Mutations in an antibody Fv against an Anisakis simplex protein

The target was a p53 DNA-binding domain-containing protein from Anisakis simplex.

Target sequence: MKISVEPASKRKTSDYVFQSADRMLFARPFVYIPFIMELKRVPPADAVLQIMACYSRHEHSMVAVKRCAHHLSTDDTMIREHFIQCEHQSAVYVNCATPNDPSFIMLPLNELFSSLSPLFIPLKFTCFSSCTGGINRRAVHISFVLKSKLVYD

Starting Fv, numbered sequentially along each chain: VH: DVQLVESGGGLVQPGGSRKLSCSASGFSISQNDMHWVRQAPEKGLEWVAYIMIVRGKKYYADTVKGRFTISRDDPKNTLFLQMTSLRSEDTAMYYCVRERLRPFDDIFDFWGQGTTLTVSS VL: DIVMTQATSSVPVTPGESVSISCRSSKSLVDRNGNSDLYWFLQRPGQSPQLLIYRASTRYSGVPDRFSGSGSGTAFTLTISRLEAEDVGVYYCMQDLKVPVTFGAGTKLELK

This is the structural model for those sequences.
Amino acid sequence: MKISVEPASKRKTSDYVFQSADRMLFARPFVYIPFIMELKRVPPADAVLQIMACYSRHEHSMVAVKRCAHHLSTDDTMIREHFIQCEHQSAVYVNCATPNDPSFIMLPLNELFSSLSPLFIPLKFTCFSSCTGGINRRAVHISFVLKSKLVYD
Amino acid sequence: DVQLVESGGGLVQPGGSRKLSCSASGFSISQNDMHWVRQAPEKGLEWVAYIMIVRGKKYYADTVKGRFTISRDDPKNTLFLQMTSLRSEDTAMYYCVRERLRPFDDIFDFWGQGTTLTVSS
Amino acid sequence: DIVMTQATSSVPVTPGESVSISCRSSKSLVDRNGNSDLYWFLQRPGQSPQLLIYRASTRYSGVPDRFSGSGSGTAFTLTISRLEAEDVGVYYCMQDLKVPVTFGAGTKLELK
């Protein structure tokens, strides 16, 4: 599995910049960023992509990435607690019941992956990295984990 | 507090039908994978079926394929097992079980108290 | 299907002693992250199973530290130190790496 971001120049946008040499994404909040997933073979029927934000430094690895109180209070959607949101309507949002369990997205691949062609995964970030009470300038990375219990047919 | 309460068991004739229910409280079944596991009298545990959170995909043990259907009612927070063409070997205690989805490890972690199905003439 | 084997069906025990229960799988239980997807459950008489250990060696919340799991790949052991009378019952291993989910036949601990 290979994850990348479509170049901003190809989309003719200033909403984000991906520096591929450093694998650093600089993005405006509240706009969908076109992540690209590539697989070497067609995934099993039960395959799902788990998507989660994590703090990059070990001293913060046990802290869930959450939106600040201001952005949370101004959002009335059912998924308002999720820092990362996906444009695909098939995405399922899992809320953490405990303080140390991060919230995450489960994206079914079966209907989205019609061939070995790349899949666009539009993700938006619903807080500024500078938000006090939220990320508060901590380094964040995005985790993509492929899950399945079936054997490839 | 997490609770799973199975119901709908009892005595059924061979070839008959029965629908088991499992009411969940303290968590949402719409955010977990849910399983049925059975235990014949004085026997070990046998996995029966599960329903995935994602798209409600359903998977069955070979011993029950074509006869049993797992389903859920998310607004009622209730899991079901519809059983048809019942056989004497289906006689068991039926448990519903939660597999809690987590980013690093999914945990098959909580069992209900069970409901007994007896298939006998 | 992955076959789970518990070779010992019954073990007589005395409170205070240590006991070990073995489980083998017909295929490796190591997932893509290097973890072994192996569970241990205890079923006390008249009760439903309860989780003790997941991922071969991780104690579930609230499980006393006298329970420990070890092993990886295809061979696993549950060890109970300073056994208590309430620890009697049937111990099952289980794999959840692949469907169908499969259980060992169980190992019963009985007071002497």
């Amino acid at each position: 599995m290979k994850i990348s971001v479509e170049p901003a120049s190809k989309r003719k946008t200033s909403d984000y910049v991906f520096q591929s040499a450093d694998r650093m994404l600089f993005a405006r909040p509240f706009v969908y960023i076109p992540f690209i997933m590539e697989l070497k073979r067609v995934p099993p029927a039960d395959a799902v992509l788990q998507i989660m934000a994590c703090y990059s430094r070990h001293e913060h690895s046990m802290v869930a990435v959450k939106r600040c109180a201001h952005h949370l209070s101004t959002d009335d959607t059912m998924i308002r607690e999720h820092f990362i949101q996906c444009e695909h309507q098939s995405a399922v949002y899992v809320n953490c019941a405990t303080p140390n369990d991060p919230s995450f997205i489960m994206l079914p691949l079966n209907e989205l992956f019609s061939s070995l062609s790349p899949l666009f995964i539009p993700l938006k970030f619903t807080c500024f990295s500078s938000c006090t009470g939220g990320i508060n300038r901590r380094a964040v990375h995005i985790s993509f984990v492929l899950k399945s219990k079936l054997v490839y047919d | 507090d997490v609770q799973l309460v199975e119901s709908g068991g009892g005595l059924v004739q061979p070839g008959g039908s029965r629908k088991l229910s499992c009411s969940a409280s303290g968590f949402s079944i719409s955010q977990n994978d849910m399983h049925w596991v059975r235990q014949a009298p004085e026997k070990g545990l046998e996995w029966v079926a599960y329903i995935m959170i994602v798209r409600g995909k359903k998977y069955y043990a070979d011993t029950v394929k074509g006869r049993f259907t797992i389903s859920r009612d998310d607004p009622k927070n209730t899991l079901f097992l519809q059983m048809t063409s019942l056989r004497s070997e289906d006689t068991a205690m039926y448990y519903c079980v939660r597999e809690r989805l987590r980013p690093f490890d999914d945990i098959f972690d909580f069992w209900g108290q069970g409901t007994t199905l007896t298939v006998s003439s | 299907d992955i076959v789970m084997t518990q070779a010992t069906s019954s073990v007589p025990v005395t409170p205070g002693e240590s006991v070990s229960i073995s489980c083998r799988s017909s295929k490796s239980l190591v997932d893509r992250n290097g973890n072994s997807d192996l569970y241990w459950f205890l079923q006390r008489p008249g009760q439903s199973p309860q989780l003790l250990i997941y991922r071969a060696s991780t104690r579930y919340s609230g499980v006393p530290d006298r329970f420990s799991g070890s092993g990886s790949g295809t061979a696993f052991t549950l060890t109970i130190s300073r056994l208590e009378a309430e620890d009697v019952g049937v111990y099952y291993c289980m794999q959840d790496l692949k469907v169908p989910v499969t259980f060992g036949a169980g190992t019963k601990l009985e007071l002497k």

All structures and binding outcomes described here came from computation, and none was measured.

Design 1. With glutamine in place of light-chain Lys98, the Fv was predicted to rank above the starting design and became the incumbent. The lysine, in CDR-L3, had rested against target Lys149, whereas glutamine only grazed Lys149 and Val151. Removing a positive charge beside another may have relieved repulsion. Elsewhere, heavy-chain Arg100 gained a salt bridge to target Asp101, and heavy-chain Arg55 stopped packing against target Glu111.

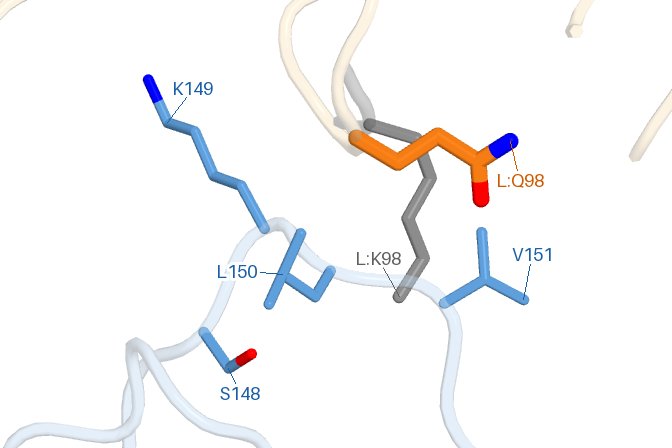
Glutamine (orange) in place of light-chain Lys98 (gray), with target Lys149, Val151 and their neighbors in blue. Dashes in these pictures mark polar contacts in a single prediction; the text follows the consensus of the predictions, so the two can differ.

Design 2. With phenylalanine in place of light-chain Val99, predicted binding was greatly reduced, and the mutation was dropped. This CDR-L3 valine had packed against target Lys149 and shared a backbone-to-backbone hydrogen bond with it. The mutant could not be placed reliably on the target; the ring was perhaps too bulky for so close an approach.

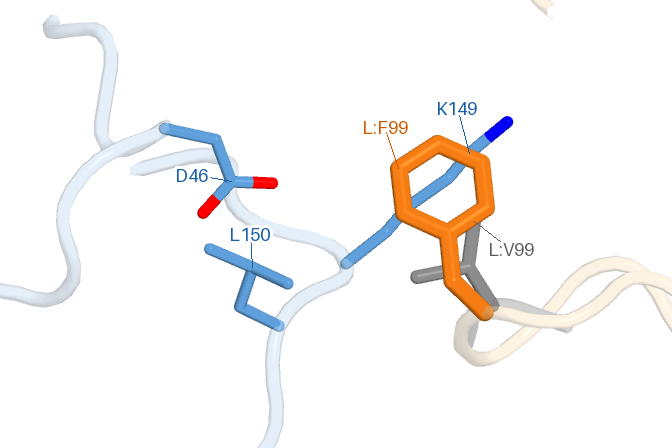
Phenylalanine in place of light-chain Val99, with target Asp46, Lys149 and Leu150.

Design 3. The variant with alanine in place of heavy-chain Ile53 was predicted to bind about as tightly as the incumbent and was not kept. Shortening this CDR-H2 side chain removed its contact with target Val92. Neighboring heavy-chain Val54 took up packing there, which may have compensated.

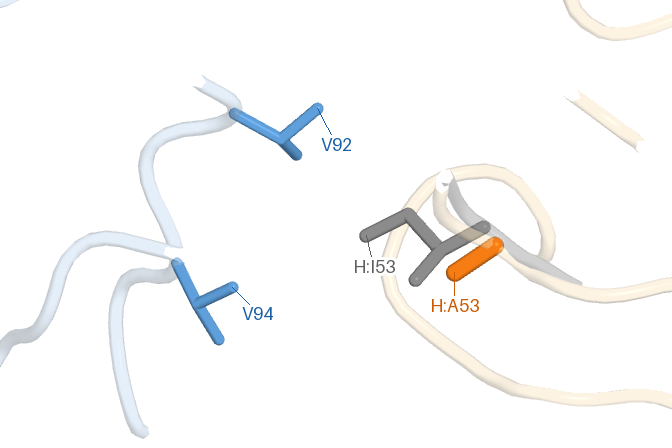
Alanine in place of heavy-chain Ile53, with target Val92 and Val94.

Design 4. Aspartate in place of heavy-chain Ser28 neither helped nor hurt computed binding, so serine stayed. Neither residue made lasting contact from this CDR-H1 position, leaving the new charge without a target partner. Elsewhere, heavy-chain Arg55 regained its packing against target Glu111, and heavy-chain Lys57 hydrogen-bonded to the backbone of target Ala45, to no evident benefit.

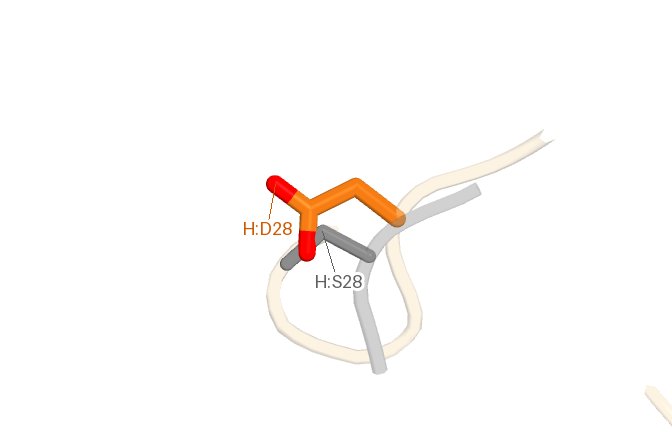
Aspartate in place of heavy-chain Ser28, with no target residue near enough to draw.

Design 5. With serine in place of heavy-chain Tyr50, the modelled Fv held the target far more loosely than the incumbent, which stood. The CDR-H2 tyrosine had only brushed target Asp46 and Lys149, yet the mutant had no dependable binding orientation. Such light contacts did not explain the loss; the ring may have supported the surrounding antibody loops.

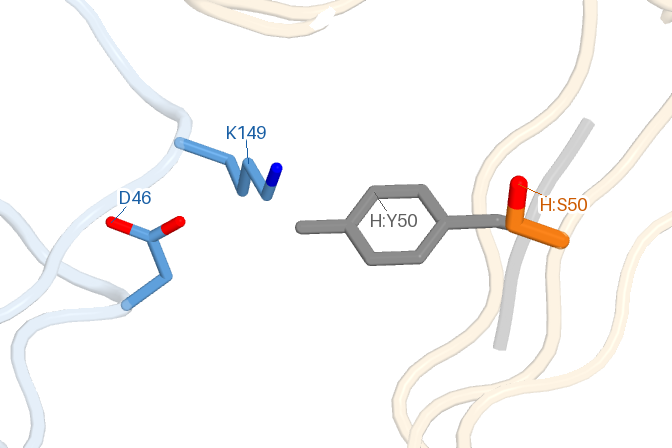
Serine in place of heavy-chain Tyr50, with target Asp46 and Lys149.

Design 6. Tyrosine in place of heavy-chain Phe104 conserved the predicted affinity and was not adopted. Both rings packed from CDR-H3 against target Met52, and the added hydroxyl found no hydrogen-bond partner on the target. The salt bridge from heavy-chain Arg100 to target Asp101 disappeared without apparent cost.

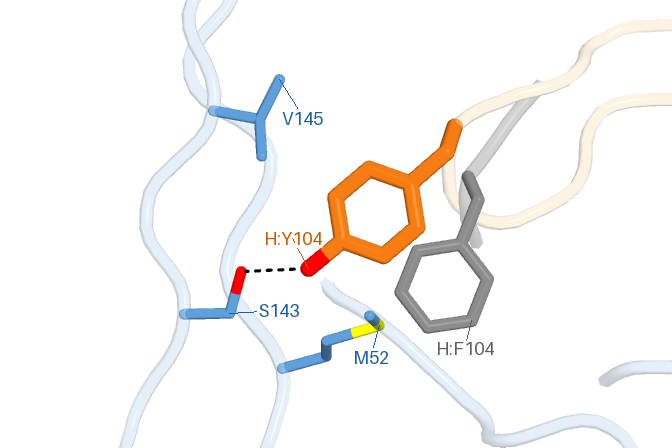
Tyrosine in place of heavy-chain Phe104, with target Met52, Ser143 and Val145.

Design 7. With glutamine in place of heavy-chain Arg55, the Fv was predicted to outrank the incumbent and replaced it. The CDR-H2 arginine had packed against target Pro108 and formed a salt bridge with Glu111. Glutamine kept the proline contact and hydrogen-bonded to target Asn110 instead, while heavy-chain Val54 gained packing against target Val92. The shorter, neutral amide apparently suited this site better than a charge pair.

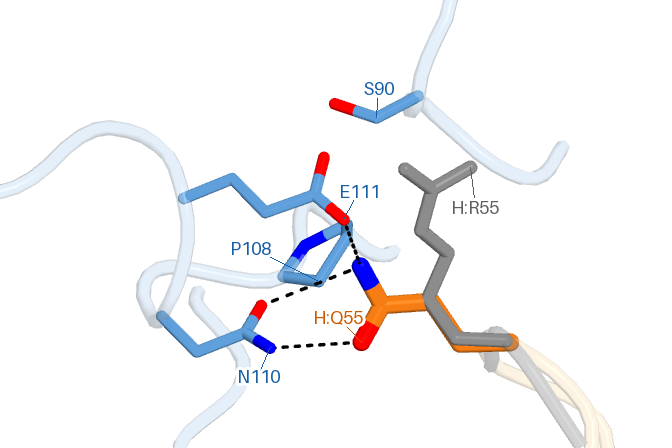
Glutamine in place of heavy-chain Arg55, with target Pro108, Asn110 and Glu111.

Design 8. With glutamate in place of light-chain Asp37, predicted binding was essentially unaltered, and aspartate was retained. The mutation lengthened a CDR-L1 side chain while preserving its charge, but neither acid engaged the target consistently.

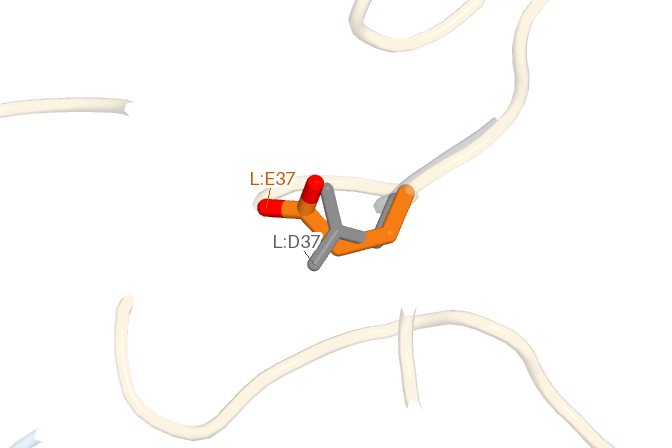
Glutamate in place of light-chain Asp37, with no target residue within drawing range.

Design 9. This design had glycine in place of heavy-chain Phe104, serine in place of heavy-chain Asp106, valine in place of light-chain Leu97 and isoleucine in place of light-chain Val99. It was predicted to bind more tightly than the incumbent, and all four mutations were carried forward. In CDR-H3, glycine gave up the ring's packing against target Met52 and Val145 but made a backbone hydrogen bond to Gln50. Serine lost the aspartate's salt bridge to target Lys147 and merely skimmed Lys149. In CDR-L3, Val97 stayed in faint contact with target Ser148 and Lys149. Ile99 preserved the backbone bond and packing with target Lys149 and also reached Leu150, suggesting room for a slightly larger aliphatic group where a ring had fared poorly. Nearby, heavy-chain Leu101 gained packing against target Met106, light-chain Gln98 settled against target Val151, and light-chain Asp96 added a backbone hydrogen bond to target Lys149. Heavy-chain Arg102 and Pro103 lost their backbone bonds to target Lys147 and Gln50, respectively. No single mutation could be credited with the gain.

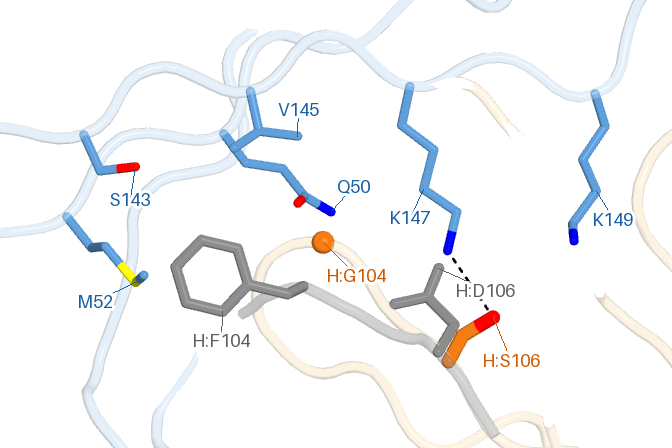
Glycine and serine in place of heavy-chain Phe104 and Asp106, with target Gln50, Met52, Val145, Lys147 and Lys149.

Design 10. Tyrosine in place of heavy-chain Phe108 helped computed binding, and this design became the incumbent. The CDR-H3 phenylalanine had made no persistent target contact, whereas tyrosine hydrogen-bonded to target Lys149. Heavy-chain Tyr50 now packed against that lysine too, although light-chain Asp96 lost its backbone bond to it. The hydroxyl probably paid off because it found a partner, unlike the one tried at heavy-chain position 104.

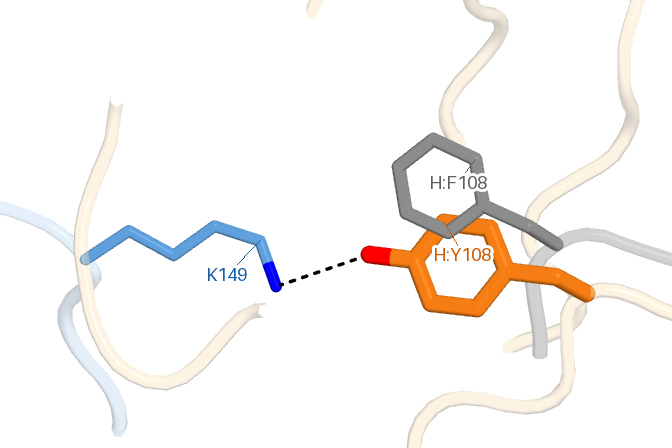
Tyrosine in place of heavy-chain Phe108, with target Lys149.

Design 11. With alanine in place of heavy-chain Arg102, the modelled Fv held on about as tightly as the incumbent, which remained. The CDR-H3 arginine's salt bridge to target Asp101 gave way to glancing contacts with target Gln50 and Phe104. Packing also lapsed between heavy-chain Gln31 and target Val94, and between light-chain Arg32 and target Tyr152. The bridge may have been dispensable because heavy-chain Arg100 paired with the same aspartate.

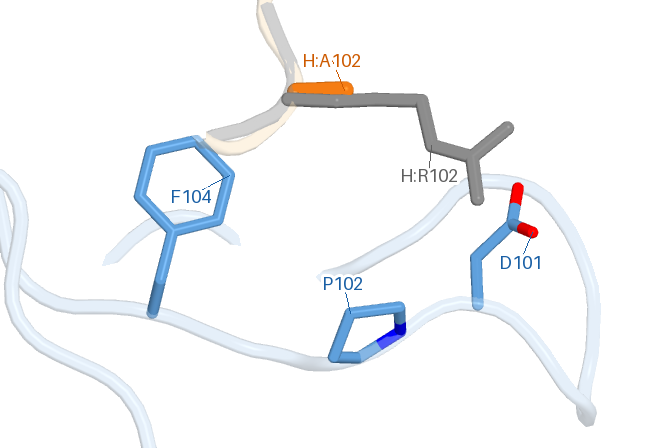
Alanine in place of heavy-chain Arg102, with target Asp101, Pro102 and Phe104.

Design 12. Methionine in place of heavy-chain Leu101 left the expected affinity about the same and was set aside. Both side chains packed from CDR-H3 against target Met106, which seemed to accept either hydrophobic shape. Heavy-chain Gln31 again lost its packing against target Val94.

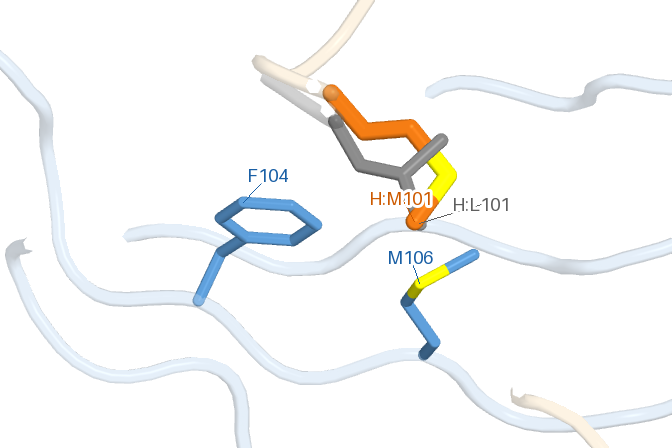
Methionine in place of heavy-chain Leu101, with target Phe104 and Met106.

Design 13. With glycine in place of light-chain Arg32, the Fv was predicted to rank alongside the incumbent, and arginine stayed. The mutation removed CDR-L1 packing against target Leu146 and Tyr152. Heavy-chain Pro103 gained packing against target Pro102, while heavy-chain Gln31 lost that against target Val94. The arginine's contacts evidently contributed little, or were offset.

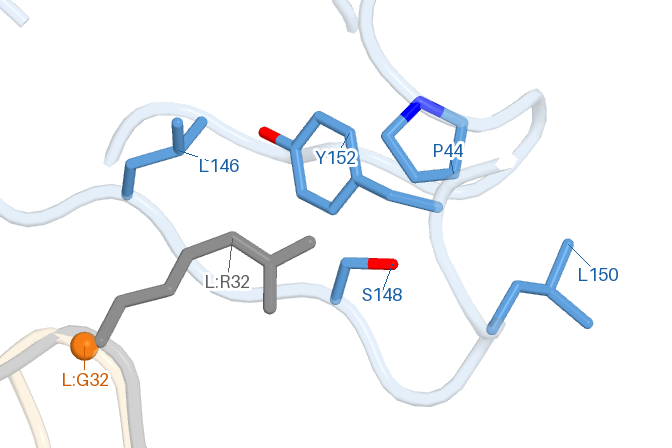
Glycine in place of light-chain Arg32, with target Leu146, Tyr152 and nearby residues.

Design 14. With threonine in place of heavy-chain Val54, predicted binding was much as before, and valine was kept. Both packed from CDR-H2 against target Val48, Val92, Met106 and Pro108. Threonine has nearly the same branched shape, which probably let this hydrophobic patch tolerate its hydroxyl.

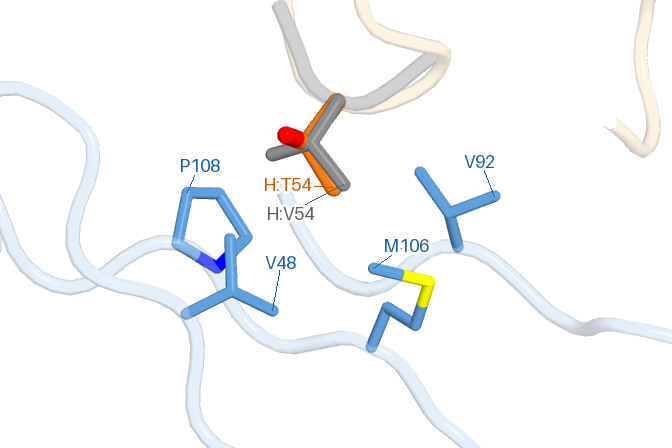
Threonine in place of heavy-chain Val54, with target Val48, Val92, Met106 and Pro108.

Design 15. This design had aspartate in place of heavy-chain Tyr50, tyrosine in place of heavy-chain Arg100, alanine in place of heavy-chain Gly104 and aspartate in place of light-chain Ile99. It was predicted to bind far less tightly than the incumbent and was discarded. Tyr50 and Ile99 had flanked target Lys149, with Ile99 also touching Leu150; Arg100 had paired with target Asp101, and the Gly104 backbone with target Gln50. No trustworthy complex emerged, and no mutation could be blamed alone, although the two aspartates occupied positions already shown to be sensitive.

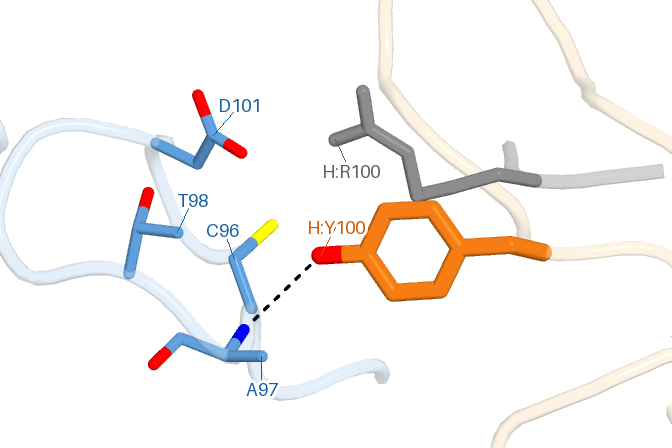
Tyrosine in place of heavy-chain Arg100, with target Cys96, Ala97, Thr98 and Asp101.

Design 10 was the best overall, combining the mutations of designs 1, 7, 9 and 10. It was predicted to bind far better than the starting Fv, through a confidently modelled interface.

Final sequence: VH: DVQLVESGGGLVQPGGSRKLSCSASGFSISQNDMHWVRQAPEKGLEWVAYIMIVQGKKYYADTVKGRFTISRDDPKNTLFLQMTSLRSEDTAMYYCVRERLRPGDSIYDFWGQGTTLTVSS VL: DIVMTQATSSVPVTPGESVSISCRSSKSLVDRNGNSDLYWFLQRPGQSPQLLIYRASTRYSGVPDRFSGSGSGTAFTLTISRLEAEDVGVYYCMQDVQIPVTFGAGTKLELK

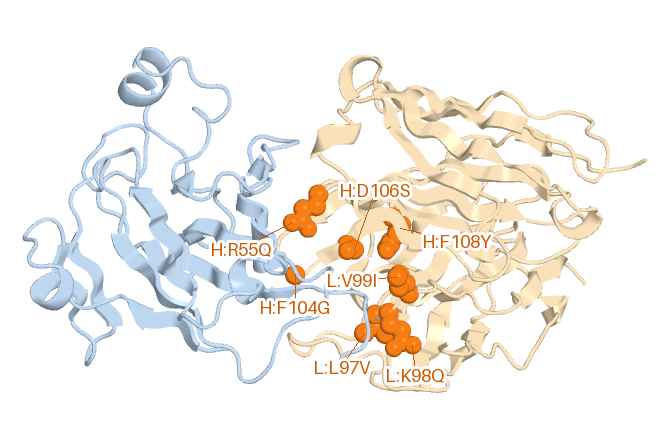
The final complex, with the target in pale blue, the Fv in pale orange and the mutated side chains as orange spheres.

The predictions favored a binder that surrounded target Lys149. Heavy-chain Glu99 and light-chain Asp96 supplied acidic partners, heavy-chain Tyr108 a hydrogen bond, and heavy-chain Tyr50 an aromatic surface. Light-chain position 99 paired its backbone with the lysine and suited a branched aliphatic side chain, while neutral glutamine was preferred to lysine at light-chain position 98.

The target's hydrophobic patch around Val92, Met106 and Pro108 was covered by heavy-chain positions 53, 54 and 101, which tolerated modest variation, with glutamine favored at heavy-chain position 55 beside target Asn110. Salt bridges to target Glu111 and Lys147 were expendable, as was that from heavy-chain Arg102 to target Asp101. Mutations out of the target's reach brought no predicted gain. The changes most clearly disfavored were a bulky ring at light-chain position 99 and a small polar residue in place of heavy-chain Tyr50.